User: The target is a stonustoxin subunit beta-like protein from Otophysi, possibly a single domain: MVTDEGCVFLSSALISNPSHLRELDLSYNHPGDSGVKLLNQKLQDPTYKLQILNLDHGGHFRITPGLRKYACDITLDPNTVHTQLIVSEGNRKITYVKEHQPYPDHSERFERFEQILCRESLTGRCYWEAEWSGSGHVAVAYKGINRKGGIDCWFGLNEKSWNLYCCDTIYTVWHNNKSTDIPRSSSSNRVGVYLDWSAGTLSFYSISDTHTLTTLHTFNTTFTEPLYAGFKVYPDSSVFLCQI

The starting design is a 94-residue minibinder: MSEGRRELKKEIAKVLIEIINYSPNPGPAMFLYHVARNLREKGDATMEDLKHLLRLIIQILEDDGKEKAAEIVKKVLANPELFELLEEVYKEVQ

The predicted pose of the binder on its target:
């Protein structure tokens, strides 16, 4: 039986040998809430190979594969930001503002709609998290997405972007003008995005306050260009690119 | 304005009101609300923007099984006179 003290010990042992342990099953044990939180923190640490933590008895957690091991170091690119968005928090947050900002001209800036891209291209397997307030979009797009055109520049309303629309009552995914409604079952405003470029899969997750991932939707397609993370917000709204 | 044109404006307004009254809880309706609001606030809507919005509306109505409403919007999209009248109605409700 593993207690809170036992969970602290196991966490220390994981620090000693992070590359070899892939699964830890505590379903026959009774770790306390503190022990569960510490182990869950290690599950999210990308230097650890731990993918599965089973805490069926005494805990209310279900775990998913440790997607955080694929964490991407991405940042918002101010050269792409629409002038009605403010970038803050070290290029990790956008907030809608009514007044246009005096940003320098740039060929990659979104001109019509309040959107932004991240700086880093996404190839391979990448995972990132965002926390939204109000309503907005968490998206993935080809670099070649139109910046200056009509509504076909809007994330999800073209063949060059895939989008999760987020608001208080519902999630909706969009690609190429097609949508799927996803009932919102959690009060958390934190979502995760997983991309496997070579496999052609793009998945969106809801992330609970206890760090449980619930799959919202998976797109399956063939990607032909490098992808970039993107965001859009509406009035009274913001999105924060979380530090993982 | 001729009486026929005024009647067409009324039919177009009915479709717009039906779309606006489409439940704000369904994701597509909320999304369309944001698109329409953004175009209205900027005051720079183009003919291509309106055509794209109408195509989205048709798609959503068909997905929700509202075939009669979808057919009305399709007729507006396909007919240059009705589409130009839609533009006039849109500008008047700004």
């Amino acid at each position: 039986m593993v207690t809170d003290e036992g969970c602290v010990f196991l966490s220390s042992a994981l620090i000693s040998n992070p590359s070899h342990l892939r699964e830890l099953d505590l379903s026959y044990n009774h770790p306390g809430d503190s022990g569960v939180k510490l182990l869950n923190q290690k599950l999210q640490d990308p230097t650890y190979k731990l993918q599965i933590l089973n805490l069926d008895h005494g805990g209310h957690f279900r775990i998913t594969p440790g997607l955080r091991k694929y964490a991407c170091d991405i940042t918002l690119d101010p050269n792409t930001v629409h002038t009605q968005l403010i970038v803050s928090e070290g290029n990790r947050k956008i907030t809608y503002v009514k007044e246009h900002q005096p940003y320098p001209d740039h060929s990659e800036r979104f001109e019509r709609f309040e959107q932004i891209l991240c700086r880093e291209s996404l190839t391979g397997r990448c995972y990132w998290e965002a926390e939204w307030s109000g309503s907005g979009h968490v998206a993935v797009a080809y670099k070649g997405i139109n910046r200056k055109g009509g509504i076909d520049c809007w994330f999800g309303l073209n063949e060059k972007s895939w989008n999760l629309y987020c608001c208080d009552t519902i999630y909706t995914v969009w690609h190429n003008n097609k949508s799927t409604d996803i009932p919102r079952s959690s009060s958390s405003n934190r979502v995760g995005v997983y991309l496997d470029w070579s496999a052609g899969t793009l998945s969106f997750y809801s992330i609970s306050d206890t760090h449980t991932l619930t799959t919202l939707h998976t797109f399956n397609t063939t990607f032909t260009e490098p992808l970039y993370a993107g965001f859009k917000v509406y009035p009274d709204s913001s999105v924060f690119l979380c530090q993982i | 304005m001729s009486e026929g044109r005024r009647e067409l404006k009324k039919e177009i307004a009915k479709v717009l009101i039906e779309i606006i009254n489409y439940s704000p809880n369904p994701g597509p309706a909320m999304f369309l609300y944001h698109v329409a609001r953004n175009l209205r606030e900027k005051g720079d809507a183009t003919m291509e923007d309106l055509k794209h919005l109408l195509r989205l509306i048709i798609q959503i109505l068909e997905d929700d099984g509202k075939e009669k409403a979808a057919e009305i919007v399709k007729k507006v999209l396909a007919n240059p006179e009705l589409f130009e009248l839609l533009e006039e109605v849109y500008k008047e409700v700004q």

How does it sit?

Advisor: Mainly on its second and third helices. In helix 2, binder Phe31 nestles among target His137, Trp154, Leu157, Tyr165 and Trp174. In helix 3, binder Asp49 forms a salt bridge with target Arg112, while His52 and Leu56 meet target Asn177. All structures and binding effects here are computed, not measured. Edits are always to the binder, and residues numbered above 100 are the target's.

User: Does Asn21 to Lys improve the fit to the target?

Advisor: Yes, predicted binding improves. Neither side chain at this helix 1 position holds a target contact, and binder Met30 and Gln59 lose some packing, so the contacts don't explain the gain. This candidate becomes the parent sequence, the baseline for further edits.

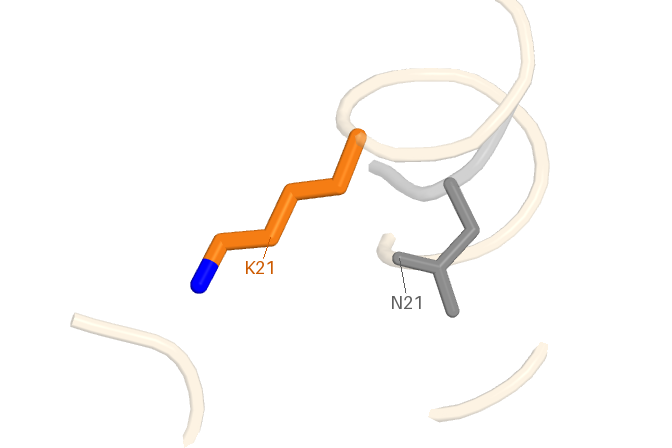
Asn21 to Lys, old side chain gray and new orange, with no target residue (otherwise blue) near enough to draw. These views use one predicted model apiece and draw its polar contacts as dashes; the description keeps to bonds found in a majority of the models.

User: Is Asn25 to Gly, Phe31 to Ala and Asn38 to Glu a stronger binder, a weaker one, or no change?

Advisor: A far weaker one, as modelled, with no reliable placement. Alanine removes the ring filling the target's aromatic pocket, a plausible cause, though the three edits aren't separated.

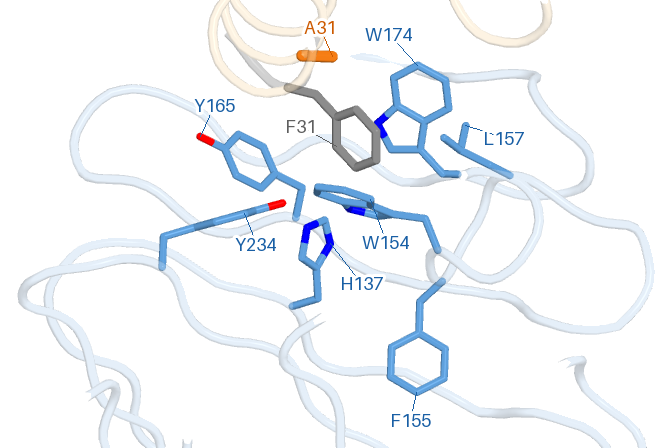
Phe31 to Ala, overlaid on the earlier pose, among target Trp154, Tyr165 and Trp174.

User: Could Asn25 to Trp with Asp49 to Trp cost the binder some grip?

Advisor: Yes, the predicted grip loosens drastically, and no convincing complex emerges. Tryptophan cannot replace Asp49's salt bridge to target Arg112, and either new ring might crowd the interface.

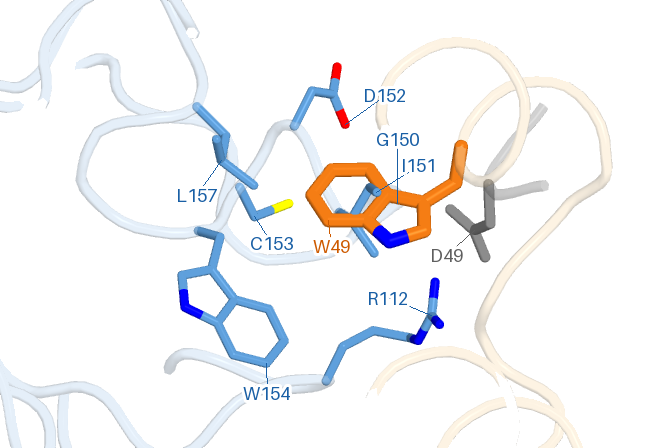
Asp49 to Trp, overlaid on the earlier pose, near target Arg112 and Ile151.

User: Would Arg5 to Gln, Asn38 to Asp and Leu85 to Lys disrupt binding?

Advisor: No, they enhance predicted binding and enter the parent sequence. Positions 5 and 85 lie off the interface. Asp38 still rests against target Phe113 and Trp154, but trades a hydrogen bond with Glu114 for a close like charge. Elsewhere, binder Asn25 gains a hydrogen bond to target Asp181, which may help, but no single edit can be credited.

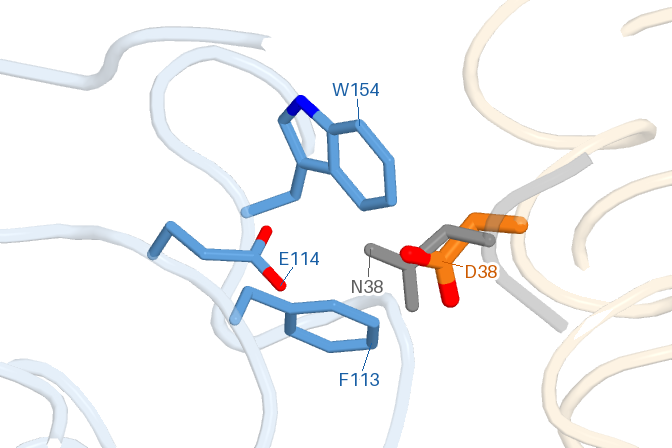
Asn38 to Asp beside target Phe113, Glu114 and Trp154.

User: Does Asp49 to Asn improve complementarity?

Advisor: No, computed binding worsens sharply. Asparagine keeps the packing and the hydrogen bond to target Ile151's backbone, but loses the Arg112 salt bridge. Since the shape hardly changes, the negative charge appears to be what matters.

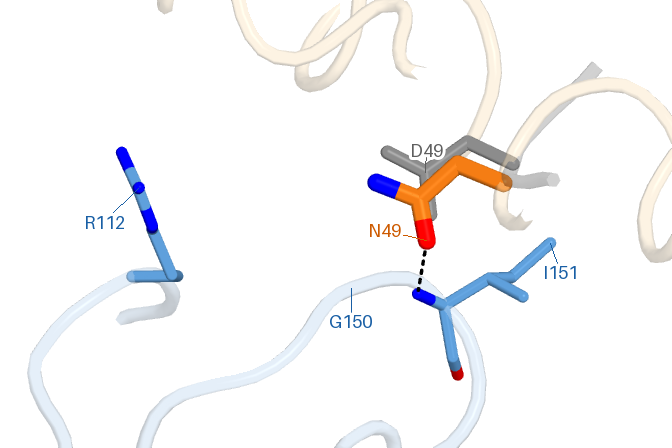
Asp49 to Asn with target Arg112, Gly150 and Ile151.

User: Where does Lys9 to Ile belong: stronger, weaker or no change?

Advisor: Stronger, by prediction, and it joins the parent sequence. Neither residue in this helix 1 position engages the target. Binder His34 gains packing against target Trp154, so any benefit is presumably indirect.

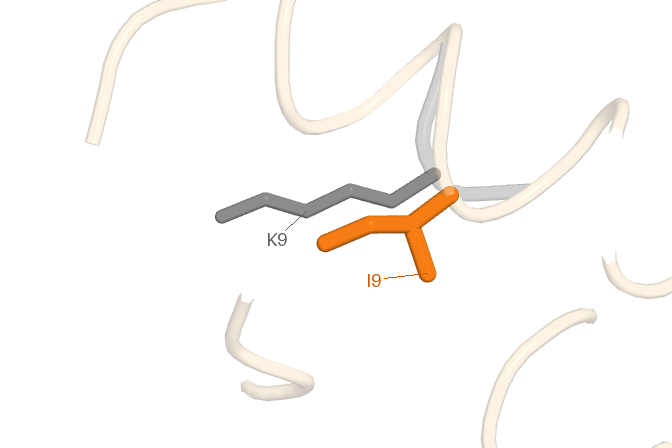
Lys9 to Ile, with no target residue in range.

User: Could Gly43 to Asn loosen the grip?

Advisor: No, the modelled grip stays about the same. This loop position has no lasting target contact either way, although binder His34 slips off target Trp154. The edit isn't kept.

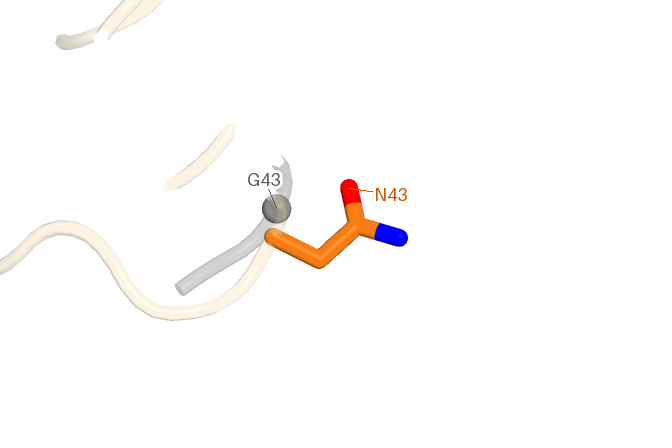
Gly43 to Asn, with no target residue close enough to show.

User: Would Asn25 to Gln disrupt binding?

Advisor: No, predicted binding looks undisturbed. This loop residue swaps its hydrogen bond to target Asp181 for packing, while binder Gly27's backbone bonds to Asp181, perhaps compensating. The parent sequence keeps Asn25.

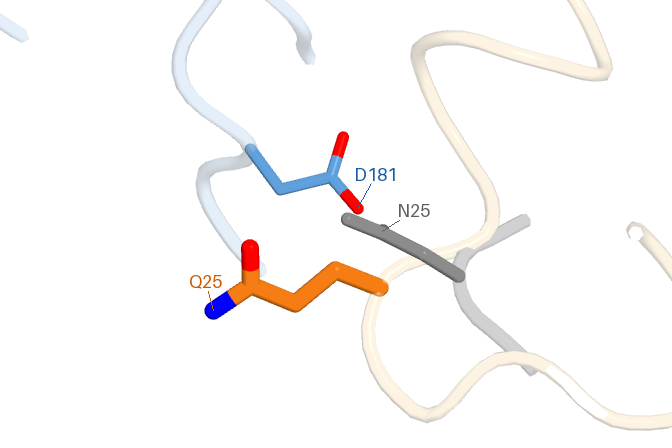
Asn25 to Gln beside target Asp181.

User: Does Gly27 to Met make a better match with the target?

Advisor: No, predicted binding is far worse, with no dependable pose. Gly27, early in helix 2, just grazes target Tyr165, Ile170, Thr172 and Asp181, probably leaving no room for a long side chain.

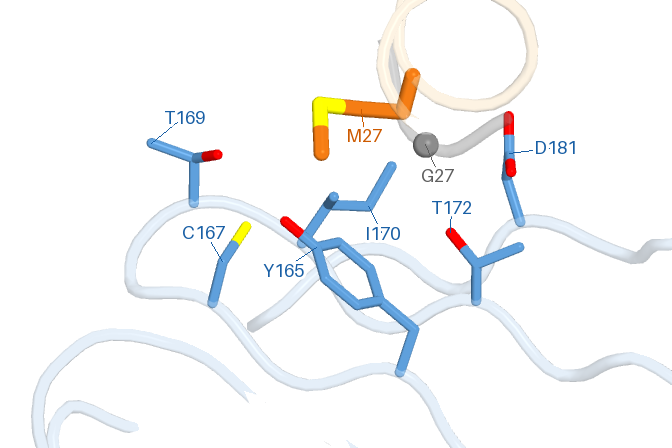
Gly27 to Met near target Tyr165, Ile170 and Thr172.

User: Sort Pro26 to Ala, Phe31 to Trp and Leu39 to Met, taken together: stronger, weaker or unchanged?

Advisor: Much weaker in the prediction, which cannot place this candidate with confidence. In the parent sequence, Pro26 lies against target Ile170 and Leu39 against Ile151. Tryptophan may overfill Phe31's pocket, but any of these helix 2 edits could contribute.

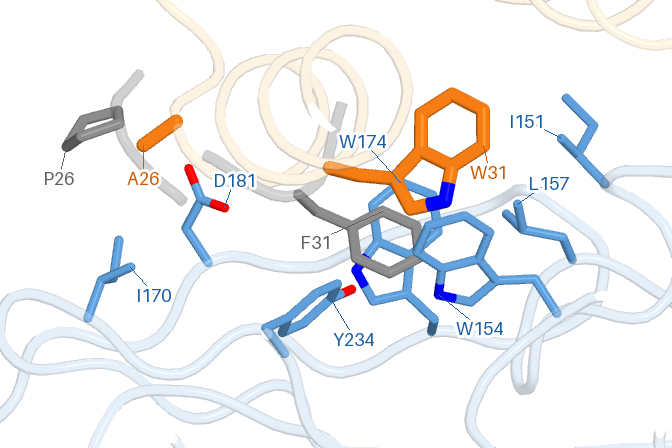
Phe31 to Trp and Pro26 to Ala with target Trp154, Ile170 and Trp174.

User: Could Pro28 to Asn weaken the hold on the target?

Advisor: Yes, the computed hold weakens greatly. Packing against target Asp181 gives way to a hydrogen bond with Ser179. That bond apparently cannot replace proline's compact ring, which may also steady the start of helix 2.

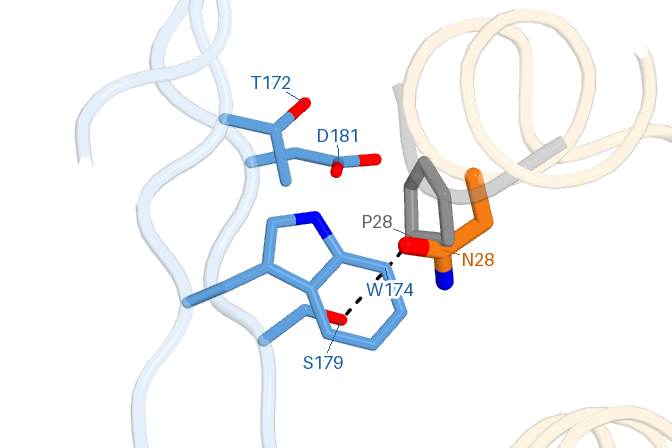
Pro28 to Asn near target Ser179 and Asp181.

User: Would Leu56 to Tyr with Gln59 to Val disturb binding?

Advisor: Yes, modelled binding is badly disrupted. Position 56 leaves target Leu157 and Asn177 for Trp174, and valine loses Gln59's hydrogen bond to the Asn177 backbone. Binder His52 also loses its bond to Asn177, suggesting that helix 3 sits less well.

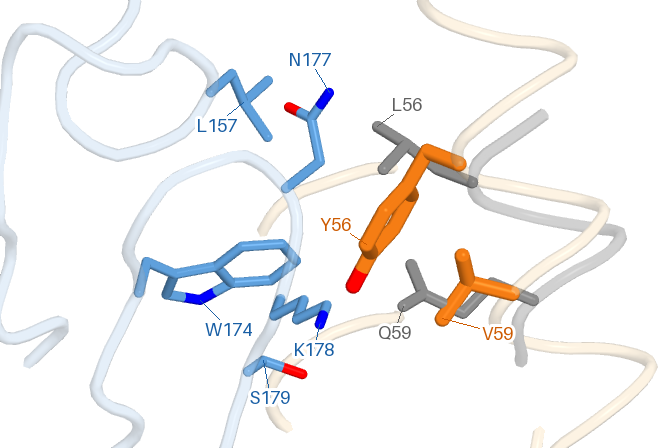
Leu56 to Tyr and Gln59 to Val with target Leu157, Trp174 and Asn177.

User: Does Asn25 to Leu with Leu56 to Arg improve the interface?

Advisor: No, expected binding falls steeply, and no trustworthy pose remains. Leucine cannot make Asn25's hydrogen bond to target Asp181, and arginine brings charge to a spot beside nonpolar Leu157. Either could be responsible.

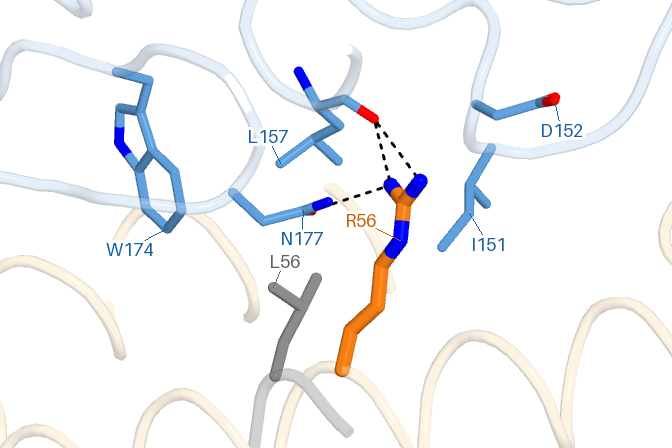
Leu56 to Arg near target Leu157 and Asn177.

User: Stronger, weaker or no change for Asn25 to Val, Pro28 to Gly and Val35 to Ile?

Advisor: Far weaker, as computed. Val25 only brushes target Asp181, which now bonds to Gly28's backbone, while Ile35 keeps valine's contacts with Ile151 and Trp154. Losing proline is a likely cause, given Pro28 to Asn, but it isn't isolated here.

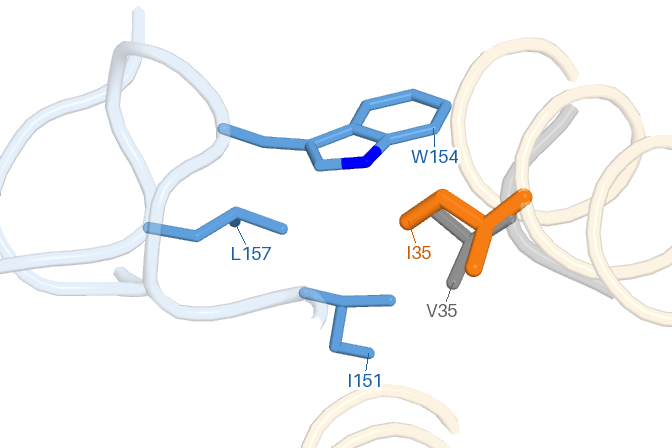
Val35 to Ile with target Ile151, Trp154 and Leu157.

User: Could Met30 to Glu with Phe31 to Leu cost some grip?

Advisor: Yes, the predicted grip loosens. Glu30 scarcely reaches target Tyr165, where methionine packs, and Leu31 stays in the pocket but misses Trp154. Reduced nonpolar contact at either position may explain it.

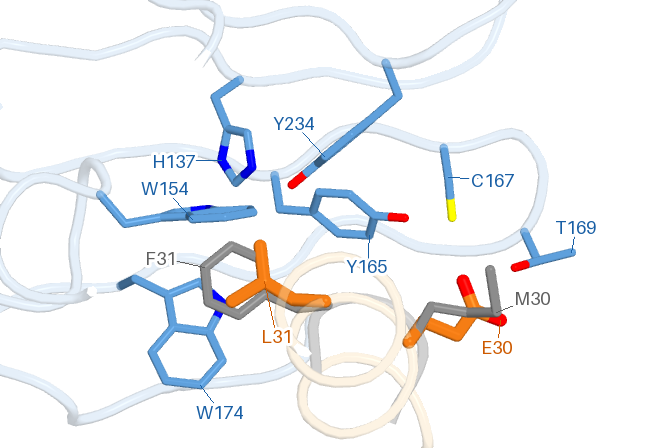
Phe31 to Leu and Met30 to Glu among target Trp154, Tyr165 and Trp174.

User: Would Gly27 to Ser interfere with binding?

Advisor: Yes, predicted binding suffers severely, even though serine adds a hydrogen bond to target Thr172 where glycine makes only glancing contact. Together with the methionine result, this suggests that even a small side chain is unwelcome here.

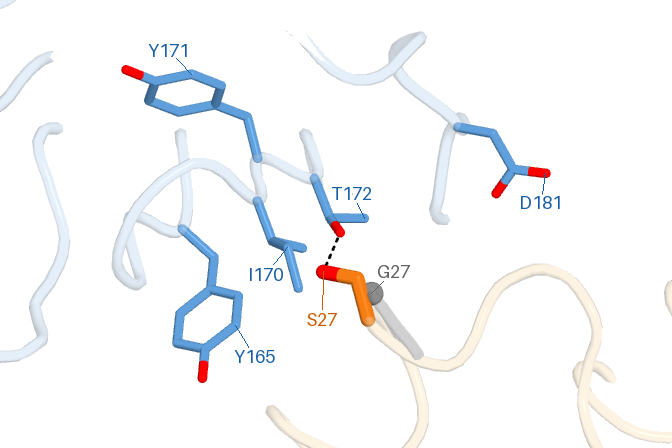
Gly27 to Ser near target Ile170, Thr172 and Asp181.

User: Does His34 to Asp with Gln59 to Asn improve complementarity?

Advisor: Yes, modelled binding improves, and both edits are kept. His34 hydrogen-bonds to target Tyr165 alone, whereas Asp34 bonds to both Tyr165 and Tyr234, though it no longer touches Trp154. Asn59 gives up the bond to Asn177's backbone. A carboxylate suits two tyrosine hydroxyls, but neither edit is tested alone.

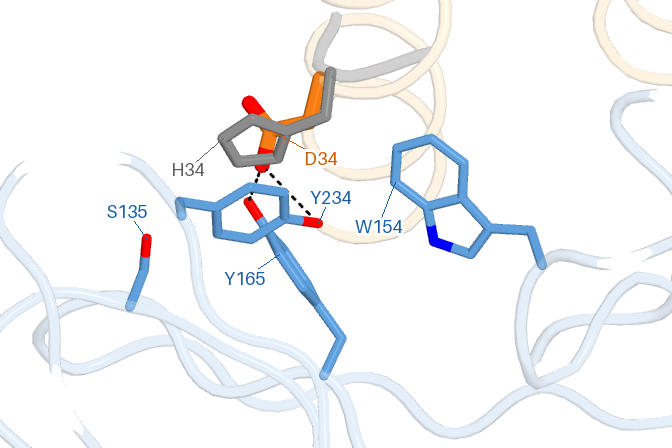
His34 to Asp with target Trp154, Tyr165 and Tyr234.

User: Which design comes out best?

Advisor: That candidate, which is predicted to bind far better than the start. It carries Arg5 to Gln, Lys9 to Ile, Asn21 to Lys, His34 to Asp, Asn38 to Asp, Gln59 to Asn and Leu85 to Lys.

Its sequence is: MSEGQRELIKEIAKVLIEIIKYSPNPGPAMFLYDVARDLREKGDATMEDLKHLLRLIINILEDDGKEKAAEIVKKVLANPELFEKLEEVYKEVQ

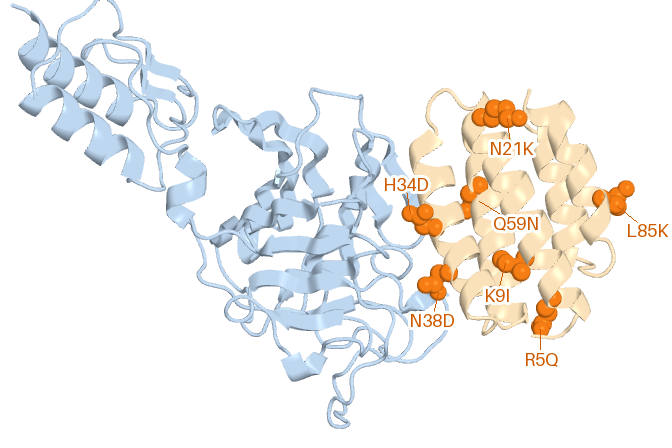
The final complex, target pale blue and binder pale orange, with changed side chains as orange spheres.

User: What does this target want from a binder?

Advisor: The predictions favor a nonpolar center ringed by polar anchors. Binder Phe31 fills the aromatic pocket, Val35 and Leu39 cover target Ile151, and Leu56 meets Leu157. Every candidate replacing Phe31 or Leu56 fares worse, though always alongside other edits.

Around that center, they favor a negative charge at binder position 49 for target Arg112, and glycine at 27 and proline at 28 where helix 2 approaches closely. Single edits support all three. The best design also pairs Asp34 with two target tyrosines, Lys42 with Glu114, and Asp44 with Arg112. Position 25 tolerates glutamine, and helix 1 edits can help without touching the target.

The predictions argue against neutralizing Asp49, adding a side chain at 27, or giving up Pro28, even in exchange for a new hydrogen bond.